Designing a minibinder against a Streptomyces FabZ family dehydratase

The starting design is a 72-residue helical minibinder. Its target is a 3-hydroxyacyl-ACP dehydratase FabZ family protein from an unclassified Streptomyces.

Target sequence: MLEHGEIRGRIPHAHPMLHVDRVLEMEPYDLIVTSKAITGSETCYARLGPGVGQPALRYPPSLLIESWGQGGALLWLERERTRGDAAGDAPVLAALRDITFHRGVHPGDTLRHTVRIDQYTASGVIMSGETRCEGNLVAEVGYALAVLRPSAGLV

Starting design: MSLFDEAFDLLVKVSLKKKKPDSAKMLSYFQQFVLAKQLYEEGKVSKEKVEKFFKKAIKYYKKELKEVEKEQ

Predicted structure:
């Protein structure tokens, strides 16, 4: 288990784009389970006024998947760190397929992300997994291809 | 930075209107967006390169927003 203070610096993400609060489980090279609490103070809600209803407070699906993917980045960079290969490189998604959303989540909910590395390739990893809230299925990712990009190689 | 805030606001707008986070390109910009800000703060990339990246992201998200709004 990693607390948030231990997560900072393990991936290049920082406020307001670091969306992993805890690592609950890690099976090296294979699987990570993370958590992300959704609050009323999320930056995605910064421009909402008083009186908005629950549909306006739905946590954005793209940020949910980013939070899931940051768990994958933690898992992959831990492997690369032990191999000495990850200096300066950052994981980015190259392909994403078979995403299903089953329900919305809102302030007060806590996301539980599971990320599995299904295959290591020459240039990246193929991952899959899901997100749950209080045991209920929120989202599924059937296929995500991640690659490392050099830090100086911004596209 | 105002370019960062503008790009982030557009990302949130597109995300809220789309029922699915539906392309690797959208999320790749999102992840490189985080990386670009971090690298600039660490002094590893120039201000000009970071600004060019954010302008490219803004252009991309504006196009995506227009397409999502046509579908509604």
């Amino acid at each position: 288990m990693l607390e948030h203070g231990e997560i900072r610096g393990r991936i290049p993400h920082a406020h307001p784009m670091l969306h992993v609060d805890r690592v609950l489980e890690m099976e090296p090279y294979d699987l990570i389970v993370t958590s992300k609490a959704i609050t009323g103070s999320e930056t995605c809600y910064a421009r909402l006024g008083p009186g908005v209803g629950q549909p306006a407070l739905r946590y954005p699906p793209s940020l949910l998947i980013e939070s899931w993917g940051q768990g994958g980045a933690l898992l992959w960079l831990e492997r690369e760190r032990t191999r000495g290969d990850a200096a300066g490189d950052a994981p980015v998604l190259a392909a994403l397929r078979d995403i299903t959303f089953h329900r919305g989540v809102h302030p007060g909910d806590t996301l539980r992300h599971t990320v599995r590395i299904d295959q290591y390739t020459a240039s990246g990893v193929i991952m899959s997994g899901e997100t749950r809230c209080e045991g209920n299925l929120v989202a599924e990712v059937g296929y995500a291809l991640a690659v490392l990009r050099p830090s100086a190689g911004l596209v | 930075m105002s370019l960062f805030d503008e790009a982030f606001d557009l990302l949130v707008k597109v995300s809220l209107k789309k029922k699915k986070p539906d392309s690797a390109k959208m999320l790749s910009y999102f992840q490189q967006f985080v990386l670009a800000k971090q690298l600039y703060e660490e002094g590893k990339v120039s201000k000009e390169k970071v600004e060019k990246f954010f302008k490219k992201a803004i252009k991309y998200y504006k196009k995506e927003l227009k397409e999502v709004e046509k579908e509604q």

The binder's first helix lays F4, F8 and V12 over a patch that includes target M17, T43 and C44, while D9 forms a salt bridge with target R47. In the following loop, P21 meets target I99 and F101. The second helix runs across target residues 62 to 66 and the strand around target L93, with Q31 hydrogen bonding to both regions.

All structures and binding effects here are model predictions, so experiments could show something different. Each round alters the incumbent, the best design so far, and is judged against it. Substitutions are always in the binder, and target residues are marked as such.

1. Problem: V12 rests on target C44, P21 on target P61, S62, I99 and F101, and Q38 on target P12. What does V12N+P21L+Q38I do? Solution: Computed binding goes down, and the incumbent stays. The model cannot place the variant reliably, so the cause is uncertain. Polar asparagine may be a poor substitute for valine against the cysteine.

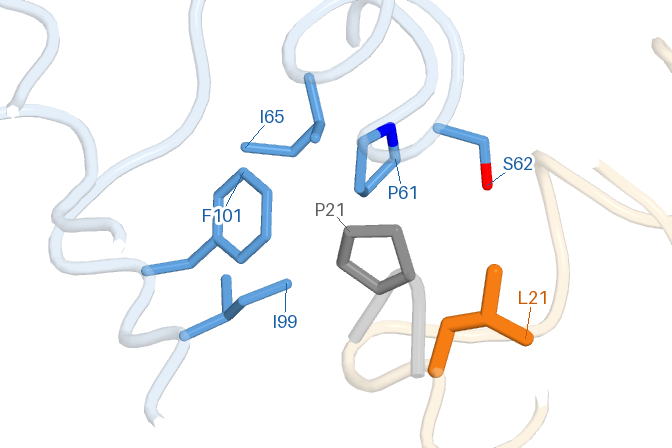
P21L, laid onto the earlier pose near target P61, I99 and F101, with the old side chain gray, the new one orange and target residues blue. Only one of the repeated predictions is pictured each time, with dashes for its possible hydrogen bonds; the text follows the consensus of the predictions, so the two can differ.

2. Problem: D9 pairs with target R47, S15 hydrogen bonds to target S62, and F30 lies against target M17, L63 and E66. How does D9Q+S15L+F30N fare? Solution: It is far less likely to bind, by the model, and is dropped. No dependable pose emerges. It removes a charge, a hydroxyl and an aromatic ring together, and any of these losses could matter.

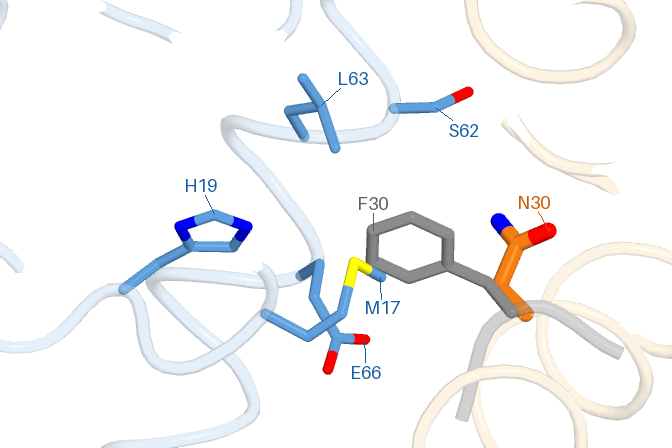
F30N, overlaid on the earlier pose beside target M17, L63 and E66.

3. Problem: Neither L11 nor Y29 makes steady contact with the target. What follows from L11F+Y29M? Solution: The variant comes out far ahead in the prediction and becomes the incumbent. F11 reaches target S62 and L63, while M29 stays off the interface. The loop's contacts also shift, with K20 now hydrogen bonding to the backbone of target I99. The ring's added hydrophobic coverage is the likeliest explanation, though Y29M may contribute indirectly.

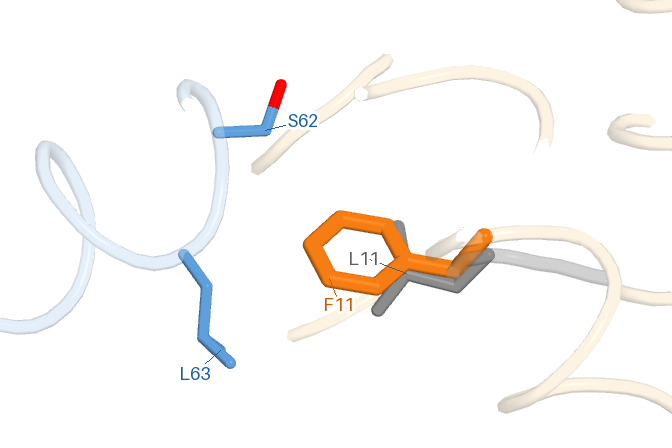
L11F with target S62 and L63.

4. Problem: P21 now touches target S62, I65 and L96. Q38 lies along target H13 and A14 and hydrogen bonds to the backbone of target P12 and A14. What is the effect of P21A+Q38H? Solution: The pair is predicted to be tolerated, with about the same result, so the incumbent stays. A21 has no steady contact, and K20 leaves target I99. H38 keeps the bond to target A14, which may preserve enough of glutamine's role.

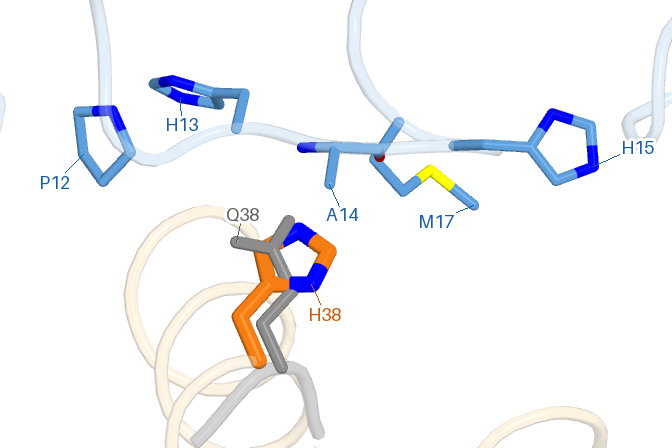
Q38H near target P12, H13 and A14.

5. Problem: F11 covers target S62 and L63, and Q32 touches target L154. How does F11M+Q32I compare? Solution: It underperforms badly in silico, has no trustworthy pose and is discarded. Together with round 3, this suggests that a broad ring suits position 11 better than leucine or methionine, although Q32I could share the blame.

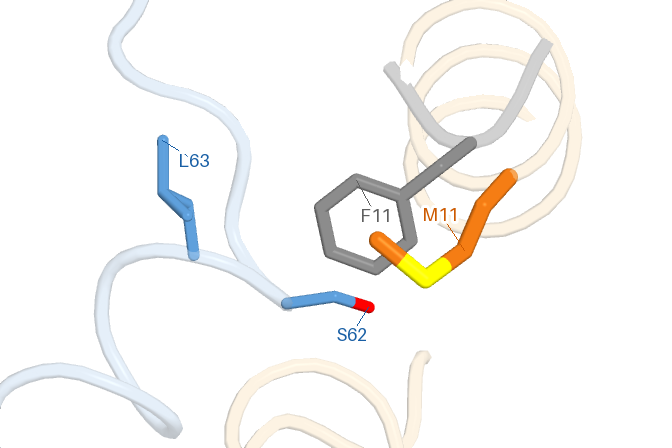
F11M, superimposed on the earlier pose by target S62 and L63.

6. Problem: K20 contacts target I99 and F101, Q31 hydrogen bonds to target E66 and the backbone of target L93, and F53 touches target L154. What does K20M+Q31E+F53Y bring? Solution: Computed binding falls sharply, and the incumbent holds. M20 still touches target I99 but loses its backbone bond there, while Y53 keeps its contact. E31 loses glutamine's hydrogen bonds and puts a negative charge beside target E66. That repulsion is a plausible main cause.

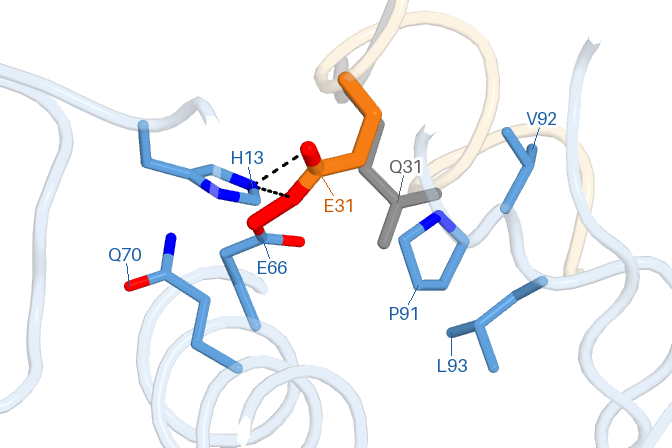
Q31E among target H13, E66, V92 and L93.

7. Problem: P21 sits against target S62, I65 and L96, L39 touches target S151, and Q72 has no steady contact. Where does P21L+L39K+Q72N land? Solution: It outperforms the incumbent in silico and replaces it. L21 nestles among target I65, L96 and F101, a greasy patch that should suit leucine. K39 adds a hydrogen bond to the backbone of target S151, N72 stays clear, and K20 loses target I99. P21L also appeared in round 1, so that setback may reflect its companion substitutions or the earlier background.

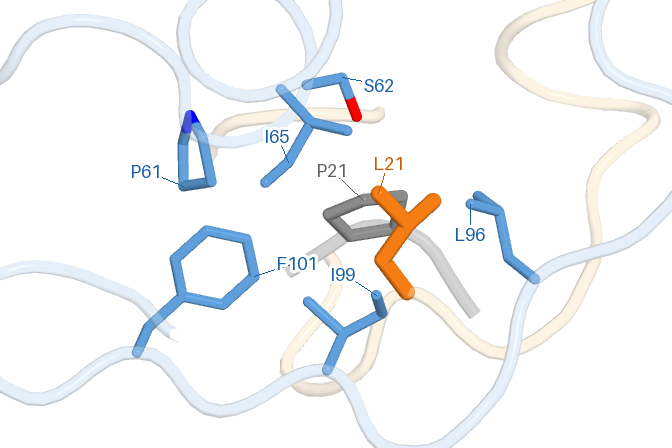
P21L with target I65, L96 and F101.

8. Problem: F4 only grazes target M17, while A24 sits against target L93, A94 and A95. What happens with F4V+A24K? Solution: The pair is predicted to be very damaging and is not kept. The pose is too uncertain to read. Alanine fits close to the target strand, where a long, charged lysine probably lacks room.

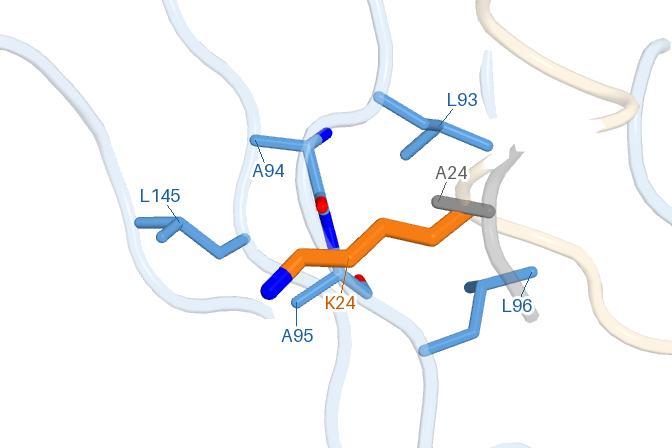
A24K, placed on the earlier pose against target L93, A94 and A95.

9. Problem: F4 brushes target M17, and Q31 touches target V92 while bonding to target E66 and L93. What does F4Y+Q31M do? Solution: The variant comes out behind in the prediction and is set aside. Y4 remains marginal. M31 keeps the contact with target V92 but cannot supply the amide's hydrogen bonds, which probably explains the decline.

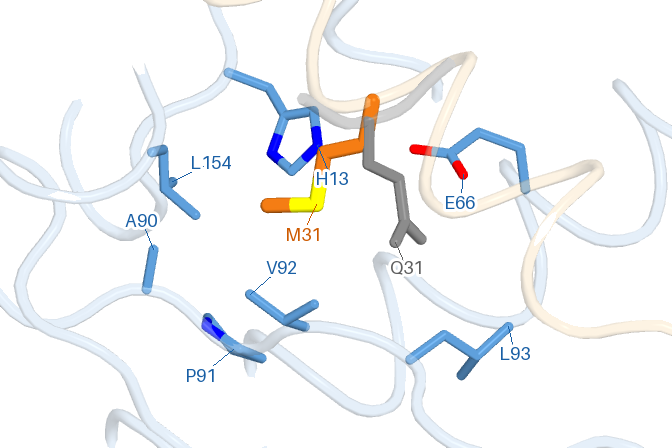
Q31M near target E66, V92 and L93.

10. Problem: D9 forms its salt bridge with target R47, S23 skims target L96, and Q32 rests on target L154. How does D9M+S23W+Q32K perform? Solution: By the model it is less likely to bind, so the incumbent remains. W23 spreads over target P61, S62, L96, I99 and F101, but L21 loses target I65 and L96. M9 forfeits the salt bridge, and K32 hardly reaches target L154. Tryptophan seems to compete with L21 for the same patch, so its new contacts may add little.

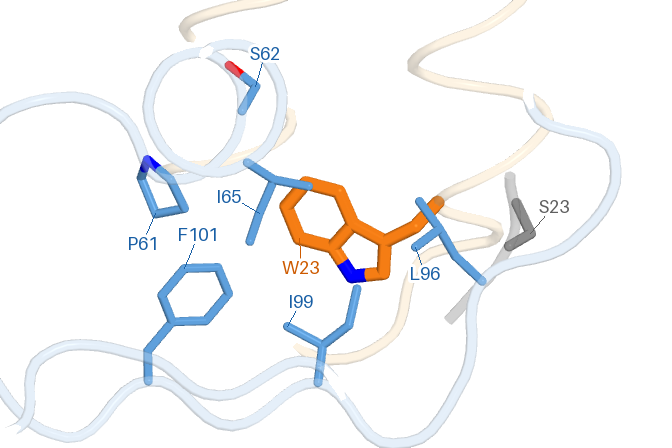
S23W with target P61, S62, L96, I99 and F101.

11. Problem: F30 spans target M17, L63 and E66, and V34 also meets target M17. What comes of F30V+V34P? Solution: Computed binding drops steeply, and the pair is rejected. Both new residues touch target M17, but V30 falls short of target L63 and E66. Q38 also loses its bonds to the target backbone. Proline lacks the amide hydrogen that a helix needs and may distort this stretch.

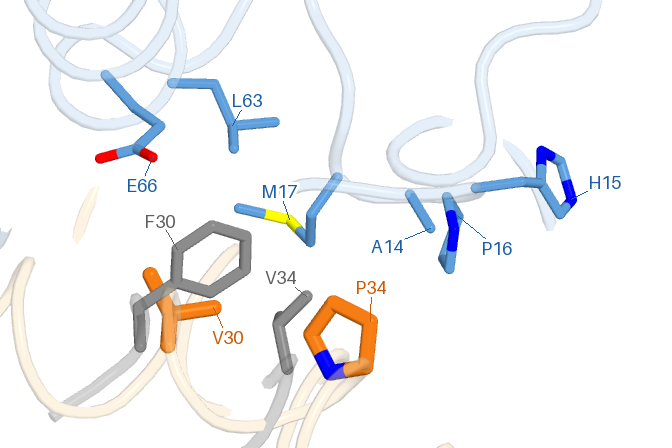
F30V+V34P beside target M17, L63 and E66.

12. Problem: A24 lies on target L93, A94 and A95, F30 on target M17, L63 and E66, and F53 now on target V155. How does A24F+F30I+F53Q compare? Solution: It falls far behind in the prediction and goes no further. F24 loses target A95, I30 retains only target M17, and Q53 scarcely meets target V155. As in rounds 8 and 11, extra bulk at 24 and shorter reach at 30 are the likely liabilities.

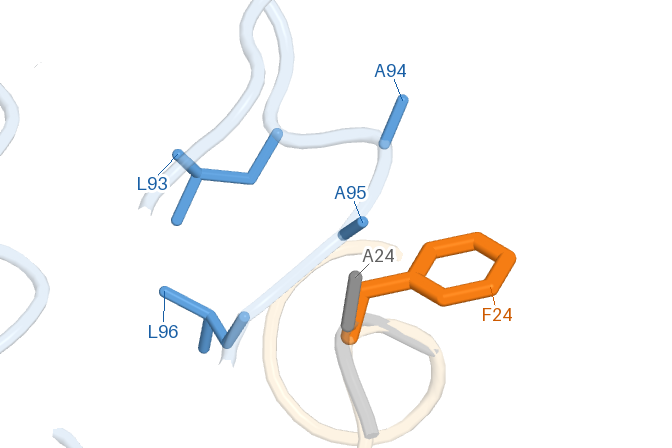
A24F against target L93, A94 and A95.

13. Problem: D9 pairs with target R47, S15 hydrogen bonds to the side chain and backbone of target S62, and F53 touches target V155. What is the result of D9E+S15F+F53W? Solution: The model finds it much less likely to bind and settles on no reliable pose, so the incumbent stands. Glutamate preserves the charge, which points suspicion toward the bulkier substitutions. F15, like L15 in round 2, puts a large nonpolar group where a small hydroxyl fits.

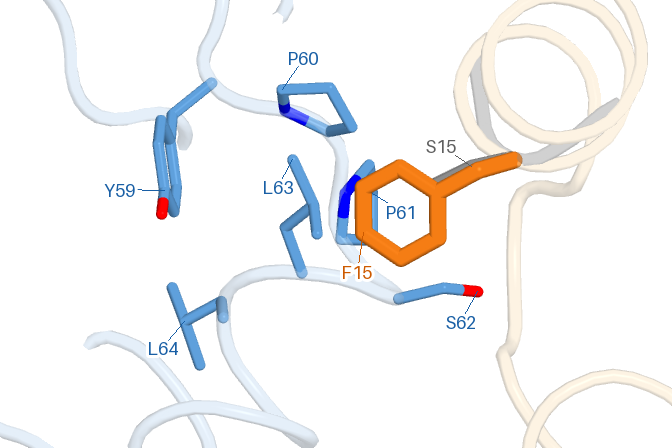
S15F, laid over the earlier pose near target P60, P61 and S62.

14. Problem: F8 covers target M17, T43 and C44, while F30 covers target M17, L63 and E66. What does F8L+F30L do? Solution: It is predicted to be severely damaging and is dropped, with no convincing placement on the target. Both positions stay hydrophobic, so the rings' size and flat shape probably matter at one or both.

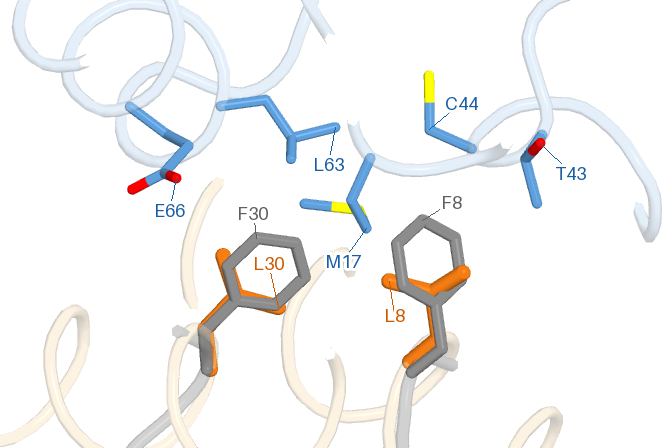
F8L+F30L with target M17, T43, C44, L63 and E66.

15. Problem: F4 lightly touches target M17, M26 lightly touches target S62, and F30 lies over target M17, L63 and E66. How does F4L+M26E+F30K fare? Solution: It underperforms by a wide margin in silico and is not adopted. The model gives no firm pose. Lysine could in principle pair with target E66, but losing the ring and bringing charges near a largely hydrophobic patch probably costs more.

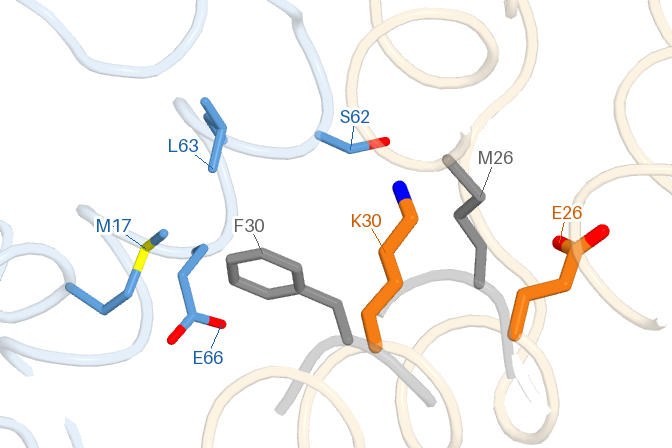
F30K and M26E, overlaid on the earlier pose by target M17, S62, L63 and E66.

16. Problem: F8 rests on target M17, T43 and C44, and S23 just reaches target L96. What follows from F8Y+S23N? Solution: Computed binding goes up, making this the incumbent. Y8 keeps the ring's contacts and adds a hydrogen bond to the backbone of target C44. N23 remains peripheral, and F30 loses touch with target M17. Tyrosine's hydroxyl is the likely source of the gain, though it is not tested alone.

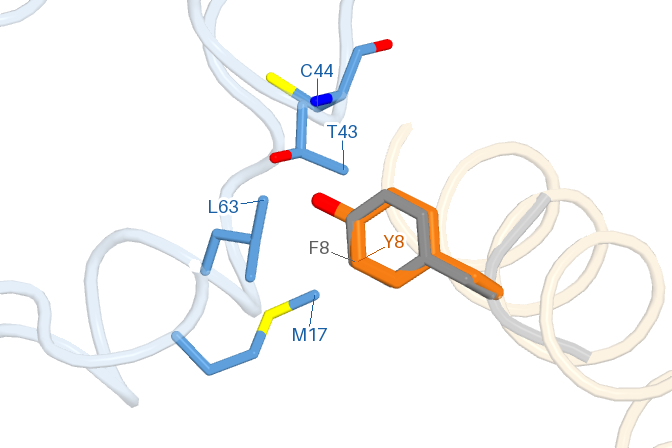
F8Y with target M17, T43 and C44.

17. Problem: S28 grazes target L93, and Q31 hydrogen bonds to target E66 and the backbone of target L93. What is the effect of S28F+Q31K? Solution: The variant comes out behind in the prediction, and the incumbent is retained. F28 reaches target L154. K31 forms a salt bridge with target E66 and a hydrogen bond to target H13, but loses the bond to target L93. Y8 also loses its bond to target C44. Complementary charge apparently does not make up for these losses.

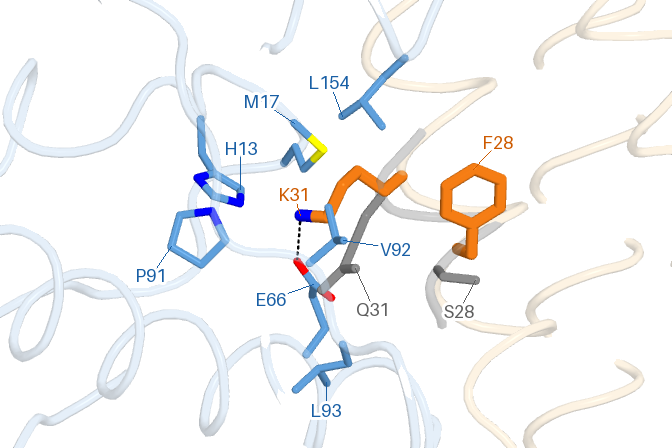
Q31K and S28F near target H13, E66, L93 and L154.

The best design overall is the incumbent from round 16, carrying F8Y+L11F+P21L+S23N+Y29M+L39K+Q72N. It comes out far ahead of the start in the prediction, and its interface is modelled with confidence.

Final design: MSLFDEAYDLFVKVSLKKKKLDNAKMLSMFQQFVLAKQKYEEGKVSKEKVEKFFKKAIKYYKKELKEVEKEN

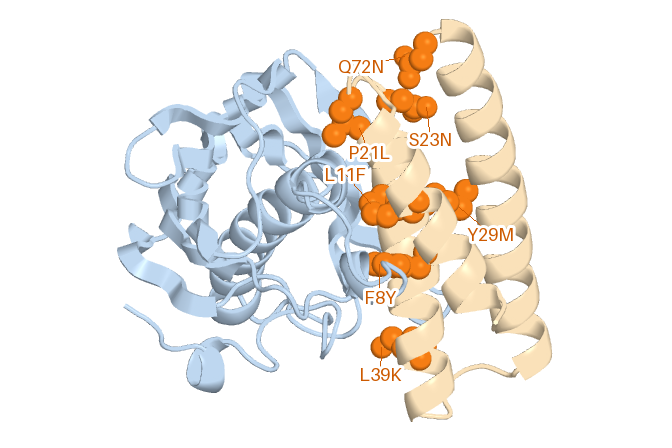
The whole final complex, with the target pale blue, the binder pale orange and side chains that differ from the start as orange spheres.

Because substitutions always come in groups, the lessons for single positions are inferences. The predictions favor aromatic rings at binder positions 8, 11 and 30, covering the surface around target M17, C44 and L63. Tyrosine at 8 also reaches the target backbone. Leucine at 21 suits the hydrophobic patch of target I65, L96 and F101.

Among polar residues, the predictions favor glutamine at 31 to link target E66 with the backbone of target L93, serine at 15 against target S62, and aspartate at 9 opposite target R47. Position 38 appears to accept glutamine or histidine beside target A14, and lysine at 39 fits near target S151. The changes to avoid are bulk at 15 or 24, a large ring at 23 that competes with L21, proline at 34, negative charge facing target E66, and loss of the ring at 30.